# Fitting an antibody Fv to the strands and loops of a DUF4926 protein

The site on this DUF4926 domain-containing protein from Xanthomonadaceae posed a mixed chemical problem. Its strands displayed leucine, methionine and valine side chains close to arginines and a glutamate, so a binder had to cover a nonpolar surface while leaving charged groups paired or in water. The structures and binding effects described here were predicted by computation, not measured.

Target sequence: MSAIRELDVVRVISLEGMRCGLEERYARAPRIGDIAAVVMLLRAPKHADGYLCECVAEDGATCWLATFPRGSIEAVVATP

Starting Fv: VH: QVQLQQSGTELKKPGASVKISCKATGYNFRLAFIEWIKQRPGHGLEWIGEIFPGDGDTNYNENFKGKATFTANTSSNTVYMQLSSLTSEDSAVYYCARKVGDFSPDYWGQGTLVTVSA VL: DIVMTQSQKFMSTSVGDRVSVTCKASQNIGNDYAWYQEKPGQSPKTLIYSYGYQQSGVPDRFTGSASGTDFTLTITNVQSEDLAEYFCQQDYSPPYTFGGGTKLEIK

In silico complex, binder last:
């Protein structure tokens, strides 16, 4: 199983360790089962990686933007 | 793969206007702010302001209100900055930069040189 | 406006050294800081952003840290390609202001 990288599509499998920024700007909070794209890889030496993810509605509007630890997301194979 | 491509060098006379473009590719254009930064030799970097293409919201540095105006075209994934009533103080390199969420800018455009001379 | 002060305008070091570029904020900004690298003839490149996160592609030898209102970019095992000007920024409160820059020379 390969590492998760920027632009990868992921599924939210847990809300543990999730952090939302700019919650008031977006329509809703993350839910388990949501499909999202990794927008930023949050790395620092001697720290676990974090993943800033964006979930979009069918009309292209952002549903939410939130960060997750690796264990709260899983890669989705690259077809809708 | 995220890229911000800016329009080319501008030569202008005092009193004119200029419109600089910043085309974003490689990500959802509506997800992030596009910020504008001015760089003059000896004056470092100055934040001009930002636009959120997702809803068109703008924030301007007070020092640039009335000078700079931001617009976005979501059909072309392009943000524009117009500078009005140009003076020699407006001669600078102007950068656009992407800002996701409440994080600092992560990707910068290549810069656009604007020269204002009589 | 929040003032970001880089008191050292020039620094000189050697390949393999450890160097620290410092920046002081005029008020508490939490962890809302960034560091940028501008190499001669190139546009600025983000190295470190909020909380000390590294931008993609930045070597681990570049790290950011904060203590109160003092912010530090540390470069370990300095390489010749690290010749650049380094700028700090606060992204805590608009207008988002930058430090005046520190030019790093490599001997």
């Amino acid at each position: 199983m390969s590492a998760i990288r920027e632009l990868d599509v992921v599924r939210v499998i847990s809300l543990e360790g999730m952090r939302c920024g700019l919650e008031e700007r977006y329509a809703r909070a993350p839910r388990i089962g949501d499909i999202a794209a990794v927008v930023m890889l949050l790395r620092a030496p001697k720290h676990a990686d974090g993943y800033l993810c964006e979930c979009v509605a069918e009309d292209g509007a952002t549903c939410w933007l939130a960060t997750f630890p690796r264990g709260s997301i899983e890669a989705v194979v690259a077809t809708p | 793969q995220v890229q911000l491509q800016q329009s080319g060098t501008e030569l202008k006379k005092p009193g004119a206007s200029v419109k600089i473009s910043c085309k974003a590719t490689g990500y959802n254009f509506r997800l992030a702010f596009i910020e504008w930064i001015k760089q003059r030799p000896g004056h470092g970097l100055e934040w001009i302001g930002e636009i959120f293409p997702g809803d068109g919201d703008t924030n301007y540095n007070e020092n640039f209100k009335g000078k700079a105006t931001f617009t976005a075209n979501t059909s072309s994934n392009t943000v524009y900055m117009q500078l009005s009533s140009l003076t020699s103080e407006d001669s600078a390199v102007y950068y656009c930069a992407r800002k996701v969420g409440d994080f600092s800018p992560d990707y910068w455009g290549q810069g656009t040189l604007v020269t204002v001379s009589a | 406006d929040i003032v970001m002060t880089q008191s050292q305008k020039f620094m000189s070091t050697s390949v393999g050294d450890r160097v620290s570029v410092t920046c002081k904020a005029s008020q508490n900004i939490g962890n809302d800081y960034a560091w940028y690298q501008e190499k001669p003839g190139q546009s600025p490149k983000t190295l470190i952003y909020s909380y000390g996160y590294q931008q993609s592609g930045v070597p681990d030898r570049f790290t950011g840290s904060a203590s109160g209102t003092d912010f530090t970019l540390t470069i370990t095992n300095v390489q010749s390609e690290d010749l650049a000007e380094y700028f700090c920024q606060q992204d805590y409160s608009p207008p988002y202001t930058f430090g005046g820059g520190t030019k790093l020379e490599i001997k």

Numbering is sequential along each chain. Binder residues carry the prefix VH or VL, and unprefixed residues belong to the target. At each step, a script made substitutions in the parent sequence, meaning the best design up to that point.

## VL contacts along the target segment from Met40 to Pro45

In step 1, VL Y49W appeared to diminish predicted affinity. VL Tyr49, a framework residue, had rested against Met40 and Leu42 and formed a hydrogen bond with the Leu41 backbone. With tryptophan, the complex could not be modelled reliably. The larger ring, which lacks the hydroxyl, may have fitted this space poorly.

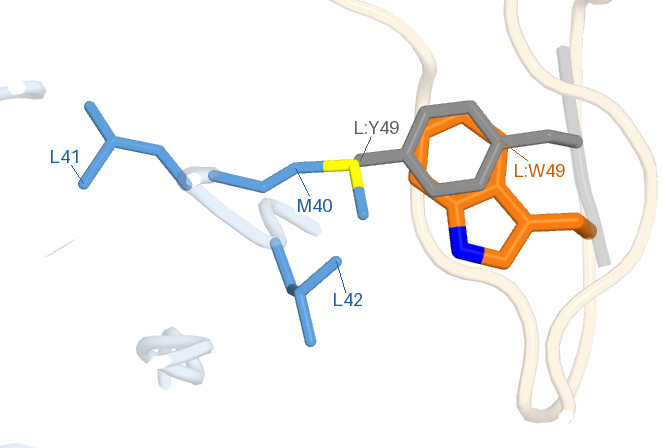
VL Y49W beside Met40, Leu41 and Leu42, with the old side chain in gray, the new one in orange and target residues in blue. Here and below, any dashes link polar atoms that lie close in one sampled model; only those that persist from model to model count as bonds in the text.

Step 2 combined VL Y49W with VL Q54M, and the prediction was, in a word, worse. VL Gln54 in CDR-L2 had touched Pro45 and shared a main-chain hydrogen bond with Arg43. Again no dependable binding geometry emerged. Because the tryptophan was already unfavorable alone, the methionine's effect remained unclear.

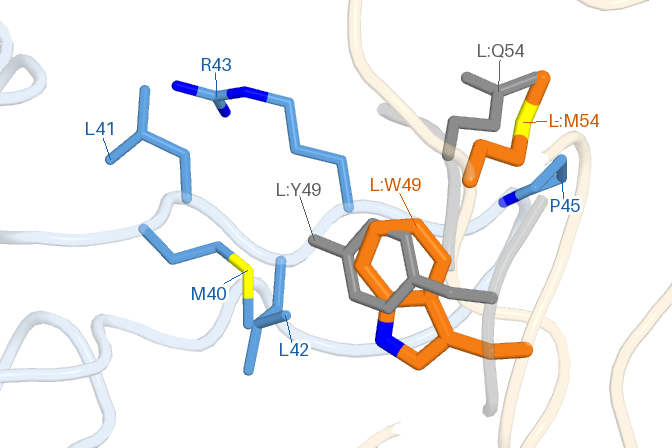
VL Y49W and VL Q54M with Met40, Leu41, Leu42, Arg43 and Pro45.

Between the parent sequence and the VL Q54R variant of step 3, the better predicted binder was the parent. The variant's placement was too uncertain to show whether the Arg43 and Pro45 contacts survived. Repulsion between the new positive charge and Arg43 was one plausible cause.

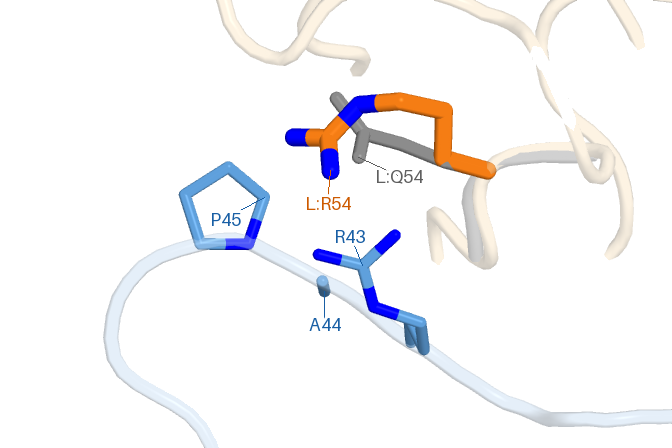
VL Q54R, overlaid on the parent's pose, near Arg43, Ala44 and Pro45.

## The VH loops and the target's strands

In step 4, VH L31M seemed to leave predicted affinity intact. VH Leu31 in CDR-H1 had lain against Val39, Glu54 and Leu65, and methionine kept the Val39 and Glu54 contacts. Another flexible nonpolar side chain thus appeared acceptable, but it offered no advantage and leucine was retained.

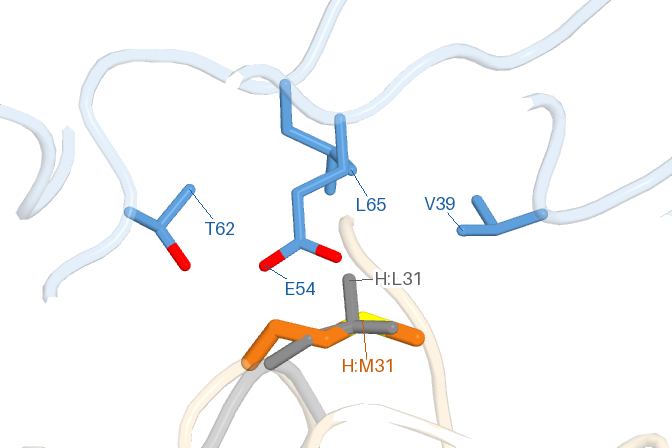
VH L31M among Val39, Glu54, Thr62 and Leu65.

The computed verdict on VH F103Y in step 5 was favorable. VH Phe103 in CDR-H3 had covered Leu42 and Leu52. Tyrosine preserved that packing and added hydrogen bonds to Arg19 and Thr67, suggesting that its hydroxyl satisfied polar groups at the rim of the nonpolar patch. Elsewhere, VH Phe33 gained contact with Arg25, and VH Asp102 with Gly21 and Leu22. The substitution was carried forward.

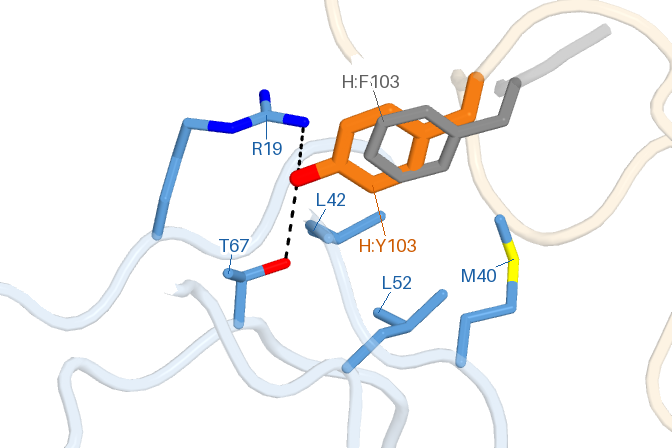
VH F103Y with Arg19, Met40, Leu42, Leu52 and Thr67.

Step 6 set VH Y103D plus VL G52Q against this new parent sequence, and the parent was by far the better predicted binder. Aspartate removed the ring and hydroxyl that had engaged the leucines, Arg19 and Thr67, whereas VL Gly52 had only grazed Ala44. The variant yielded no trustworthy model of the complex. A charge beside the leucines was probably costly, although added bulk in CDR-L2 could also have contributed.

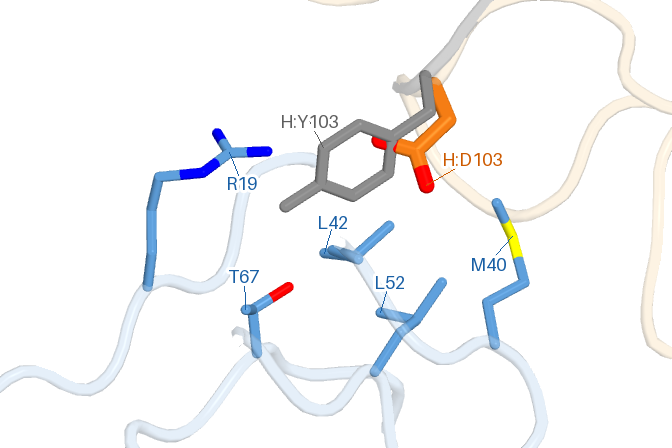
VH Y103D, overlaid on the parent's pose, with Arg19, Met40, Leu42, Leu52 and Thr67.

In step 7, VH Y103D with VL Q54N appeared to reduce predicted affinity sharply. The VL substitution shortened the amide side chain next to Pro45, but the new contacts could not be assigned reliably. Both aspartate variants had fared very poorly, which pointed to the replacement of VH Tyr103, though neither isolated it.

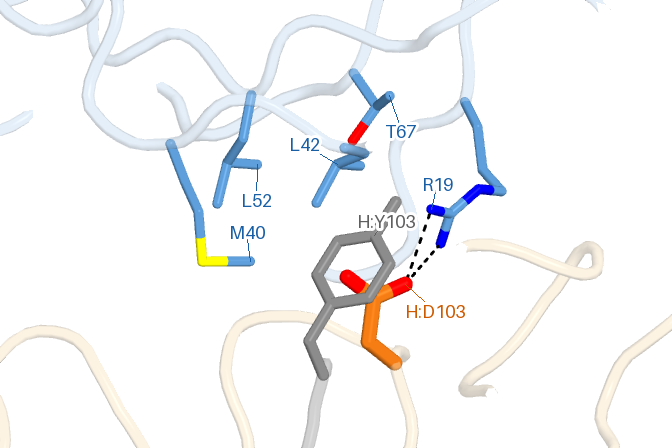
VH Y103D near Arg19, Met40, Leu42, Leu52 and Thr67.

VH R30H, in step 8, was best summed up as worse for predicted binding. VH Arg30 in CDR-H1 had brushed Gly60, and histidine made a similarly marginal contact with Thr62. VH Asp102 also lost its packing against Leu22, but these small changes did not clearly explain the result.

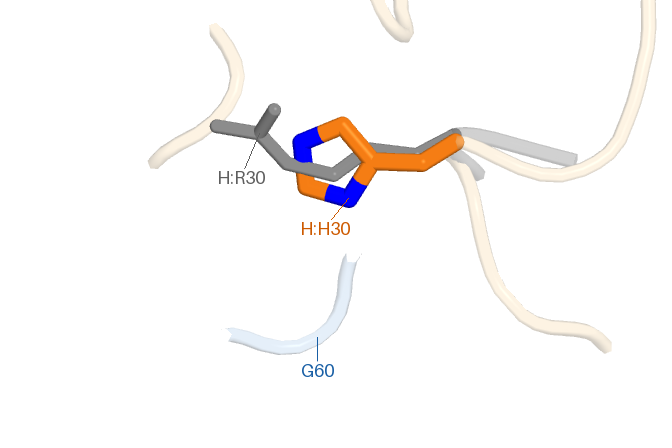
VH R30H beside Gly60.

Of the parent sequence and the VH V100L variant in step 9, the variant was expected to bind better. Both side chains met Met40 and Leu52 from CDR-H3, while Met40 exchanged its contact with VL Tyr49 for one with VH Tyr103. Leucine's additional carbon may have filled the nonpolar space more snugly. VH V100L joined VH F103Y in the parent sequence.

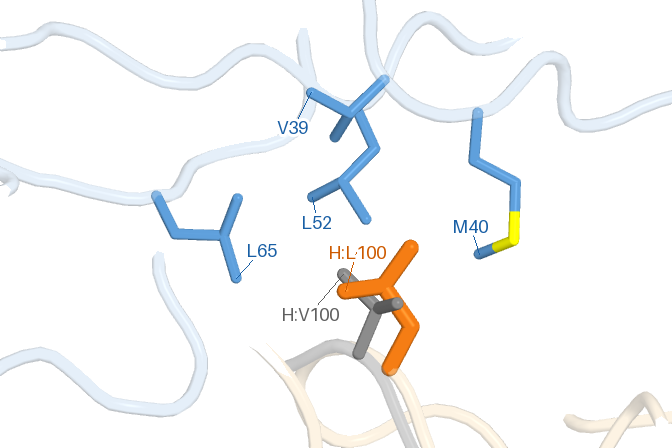
VH V100L with Val39, Met40, Leu52 and Leu65.

## CDR-L2 and the surrounding VH and VL contacts

In step 10, VH P53A together with VL Q54N seemed to enhance predicted affinity. Neither proline nor alanine at VH position 53, in CDR-H2, touched the target consistently. VL Asn54 kept the main-chain hydrogen bond to Arg43 but gave up glutamine's contact with Pro45. The contacts did not account for the gain, and neither substitution could be credited alone. Both were carried forward.

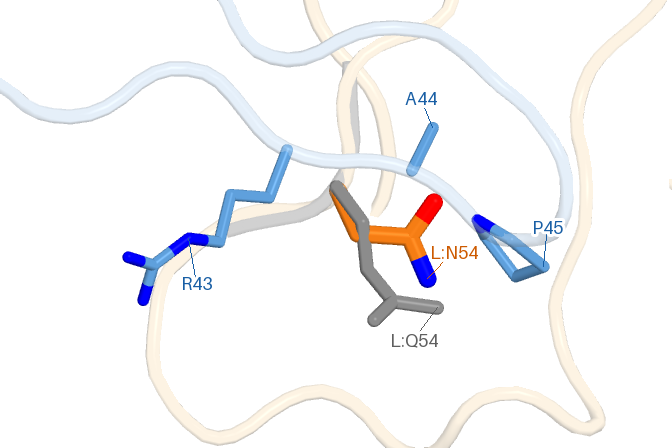
VL Q54N beside Arg43, Ala44 and Pro45.

Step 11 paired VH L31N with VH G101P, and the prediction was, in short, far worse. VH Asn31 formed a hydrogen bond with Glu54 and still reached Leu65, but lost Val39. VH Pro101 pressed against Leu22, which glycine had scarcely reached. Although other contacts appeared, VH Asp102 lost its Arg19 salt bridge and Leu22 packing, and VH Tyr103 separated from Met40. Proline may have distorted CDR-H3, asparagine may have suited the nonpolar surface poorly, or both.

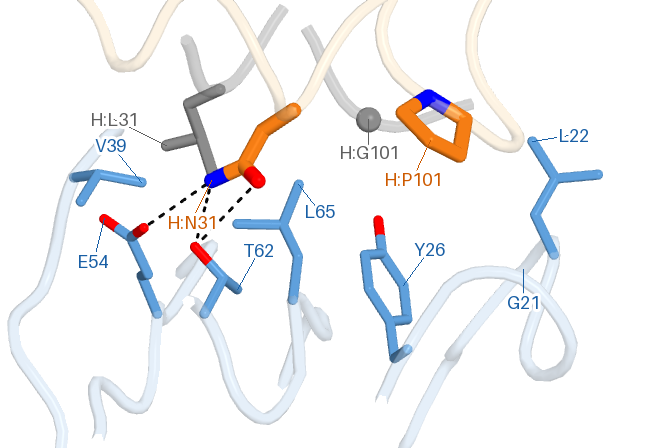
VH L31N and VH G101P with Gly21, Leu22, Tyr26, Val39, Glu54, Thr62 and Leu65.

When VL Y53L was compared with the parent sequence in step 12, the parent was much the better predicted binder. Leucine contacted Leu42 and Arg43, as tyrosine had, and VH Asn28 gained a hydrogen bond to Glu54, so the contacts alone left the drop unexplained. A flat aromatic ring may have covered Leu42 and the long Arg43 side chain better than a branched aliphatic group could.

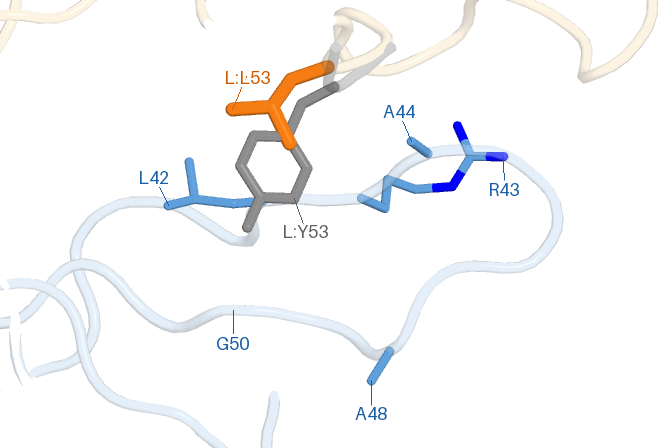
VL Y53L among Leu42, Arg43, Ala44, Ala48 and Gly50.

In step 13, VL Y51F appeared to leave predicted affinity about the same. VL Tyr51 in CDR-L2 had both leaned on Arg19 and formed a hydrogen bond with it, whereas phenylalanine kept only the packing. This hydroxyl therefore seemed dispensable, perhaps because water could replace it. The parent sequence was unchanged.

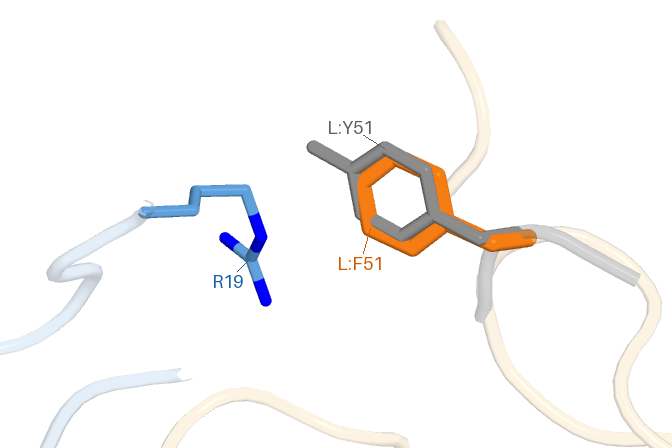
VL Y51F next to Arg19.

The computed effect of VL Y49F with VL Y53W, in step 14, was essentially neutral. VL Tyr49 had contacted only Leu42 in this parent, and phenylalanine reached Met40 as well. VL Trp53 kept Leu42 and Arg43 and extended to Ala44. These aromatic replacements were tolerated together, but their wider coverage brought no benefit and they were not adopted.

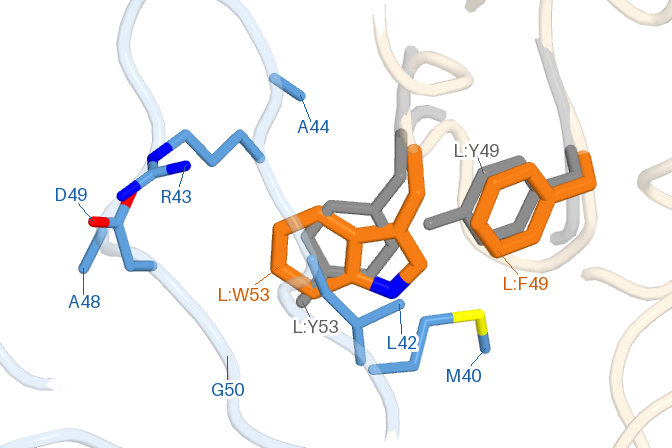
VL Y49F and VL Y53W with Met40, Leu42, Arg43, Ala44, Ala48, Asp49 and Gly50.

Step 15 compared VL Y49W plus VL Y53W with the parent sequence, and the predictions favored the parent by a wide margin. VL Trp49 added Met40 to the Leu42 contact, and VL Trp53 spread beyond Leu42 and Arg43 to Ala44, Asp49 and Gly50. Across the interface, CDR-H1 gained contacts, but VH Leu31 lost Val39 and VH Leu100 lost Met40 and Leu52. Only VL position 49 differed from step 14, implicating that tryptophan, whose bulk may have shifted VH away from the strands.

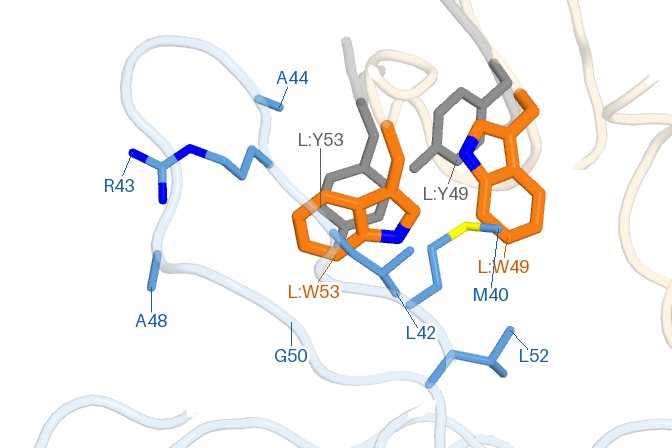
VL Y49W and VL Y53W with Met40, Leu42, Arg43, Ala44, Ala48, Gly50 and Leu52.

## The interface as a whole

The best design carried VH P53A, VH V100L, VH F103Y and VL Q54N. Its interface was modelled with confidence, and it was predicted to bind far better than the starting Fv.

Final Fv: VH: QVQLQQSGTELKKPGASVKISCKATGYNFRLAFIEWIKQRPGHGLEWIGEIFAGDGDTNYNENFKGKATFTANTSSNTVYMQLSSLTSEDSAVYYCARKLGDYSPDYWGQGTLVTVSA VL: DIVMTQSQKFMSTSVGDRVSVTCKASQNIGNDYAWYQEKPGQSPKTLIYSYGYNQSGVPDRFTGSASGTDFTLTITNVQSEDLAEYFCQQDYSPPYTFGGGTKLEIK

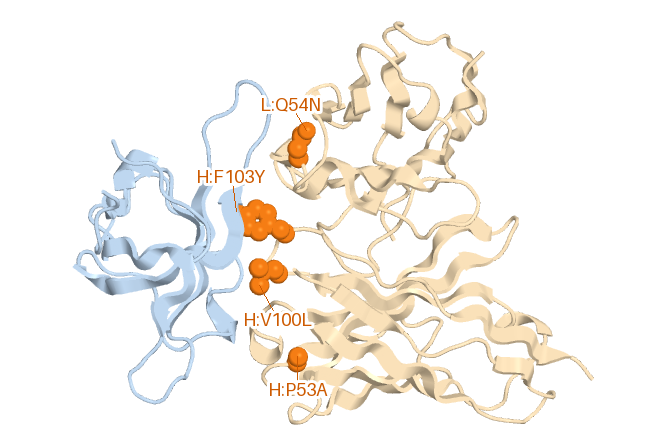
The final complex, with the target in pale blue, the binder in pale orange and side chains that differ from the start as orange spheres.

The predictions favored nonpolar coverage of the strands, with polar partners around them. Leucine suited VH position 100 over Met40 and Leu52, and leucine or methionine suited VH position 31 over Val39. VH position 103 was best served by tyrosine, which joined that packing to hydrogen bonds with Arg19 and Thr67. Aromatic rings suited VL positions 49, 51 and 53, with hydroxyls that seemed less important. The final model also held Arg43 through the VL Asn54 backbone, and paired Arg25 with VH Asp55 and VH Asp57 and Arg19 with VH Asp102, although these aspartates were never varied.

The predictions disfavored tryptophan at VL position 49, leucine at VL position 53, arginine at VL position 54 and histidine at VH position 30. Combinations containing VH Asp103, or VH Asn31 with VH Pro101, were strongly disfavored. Extra contacts elsewhere did not appear to compensate for disturbed VH packing on the strands.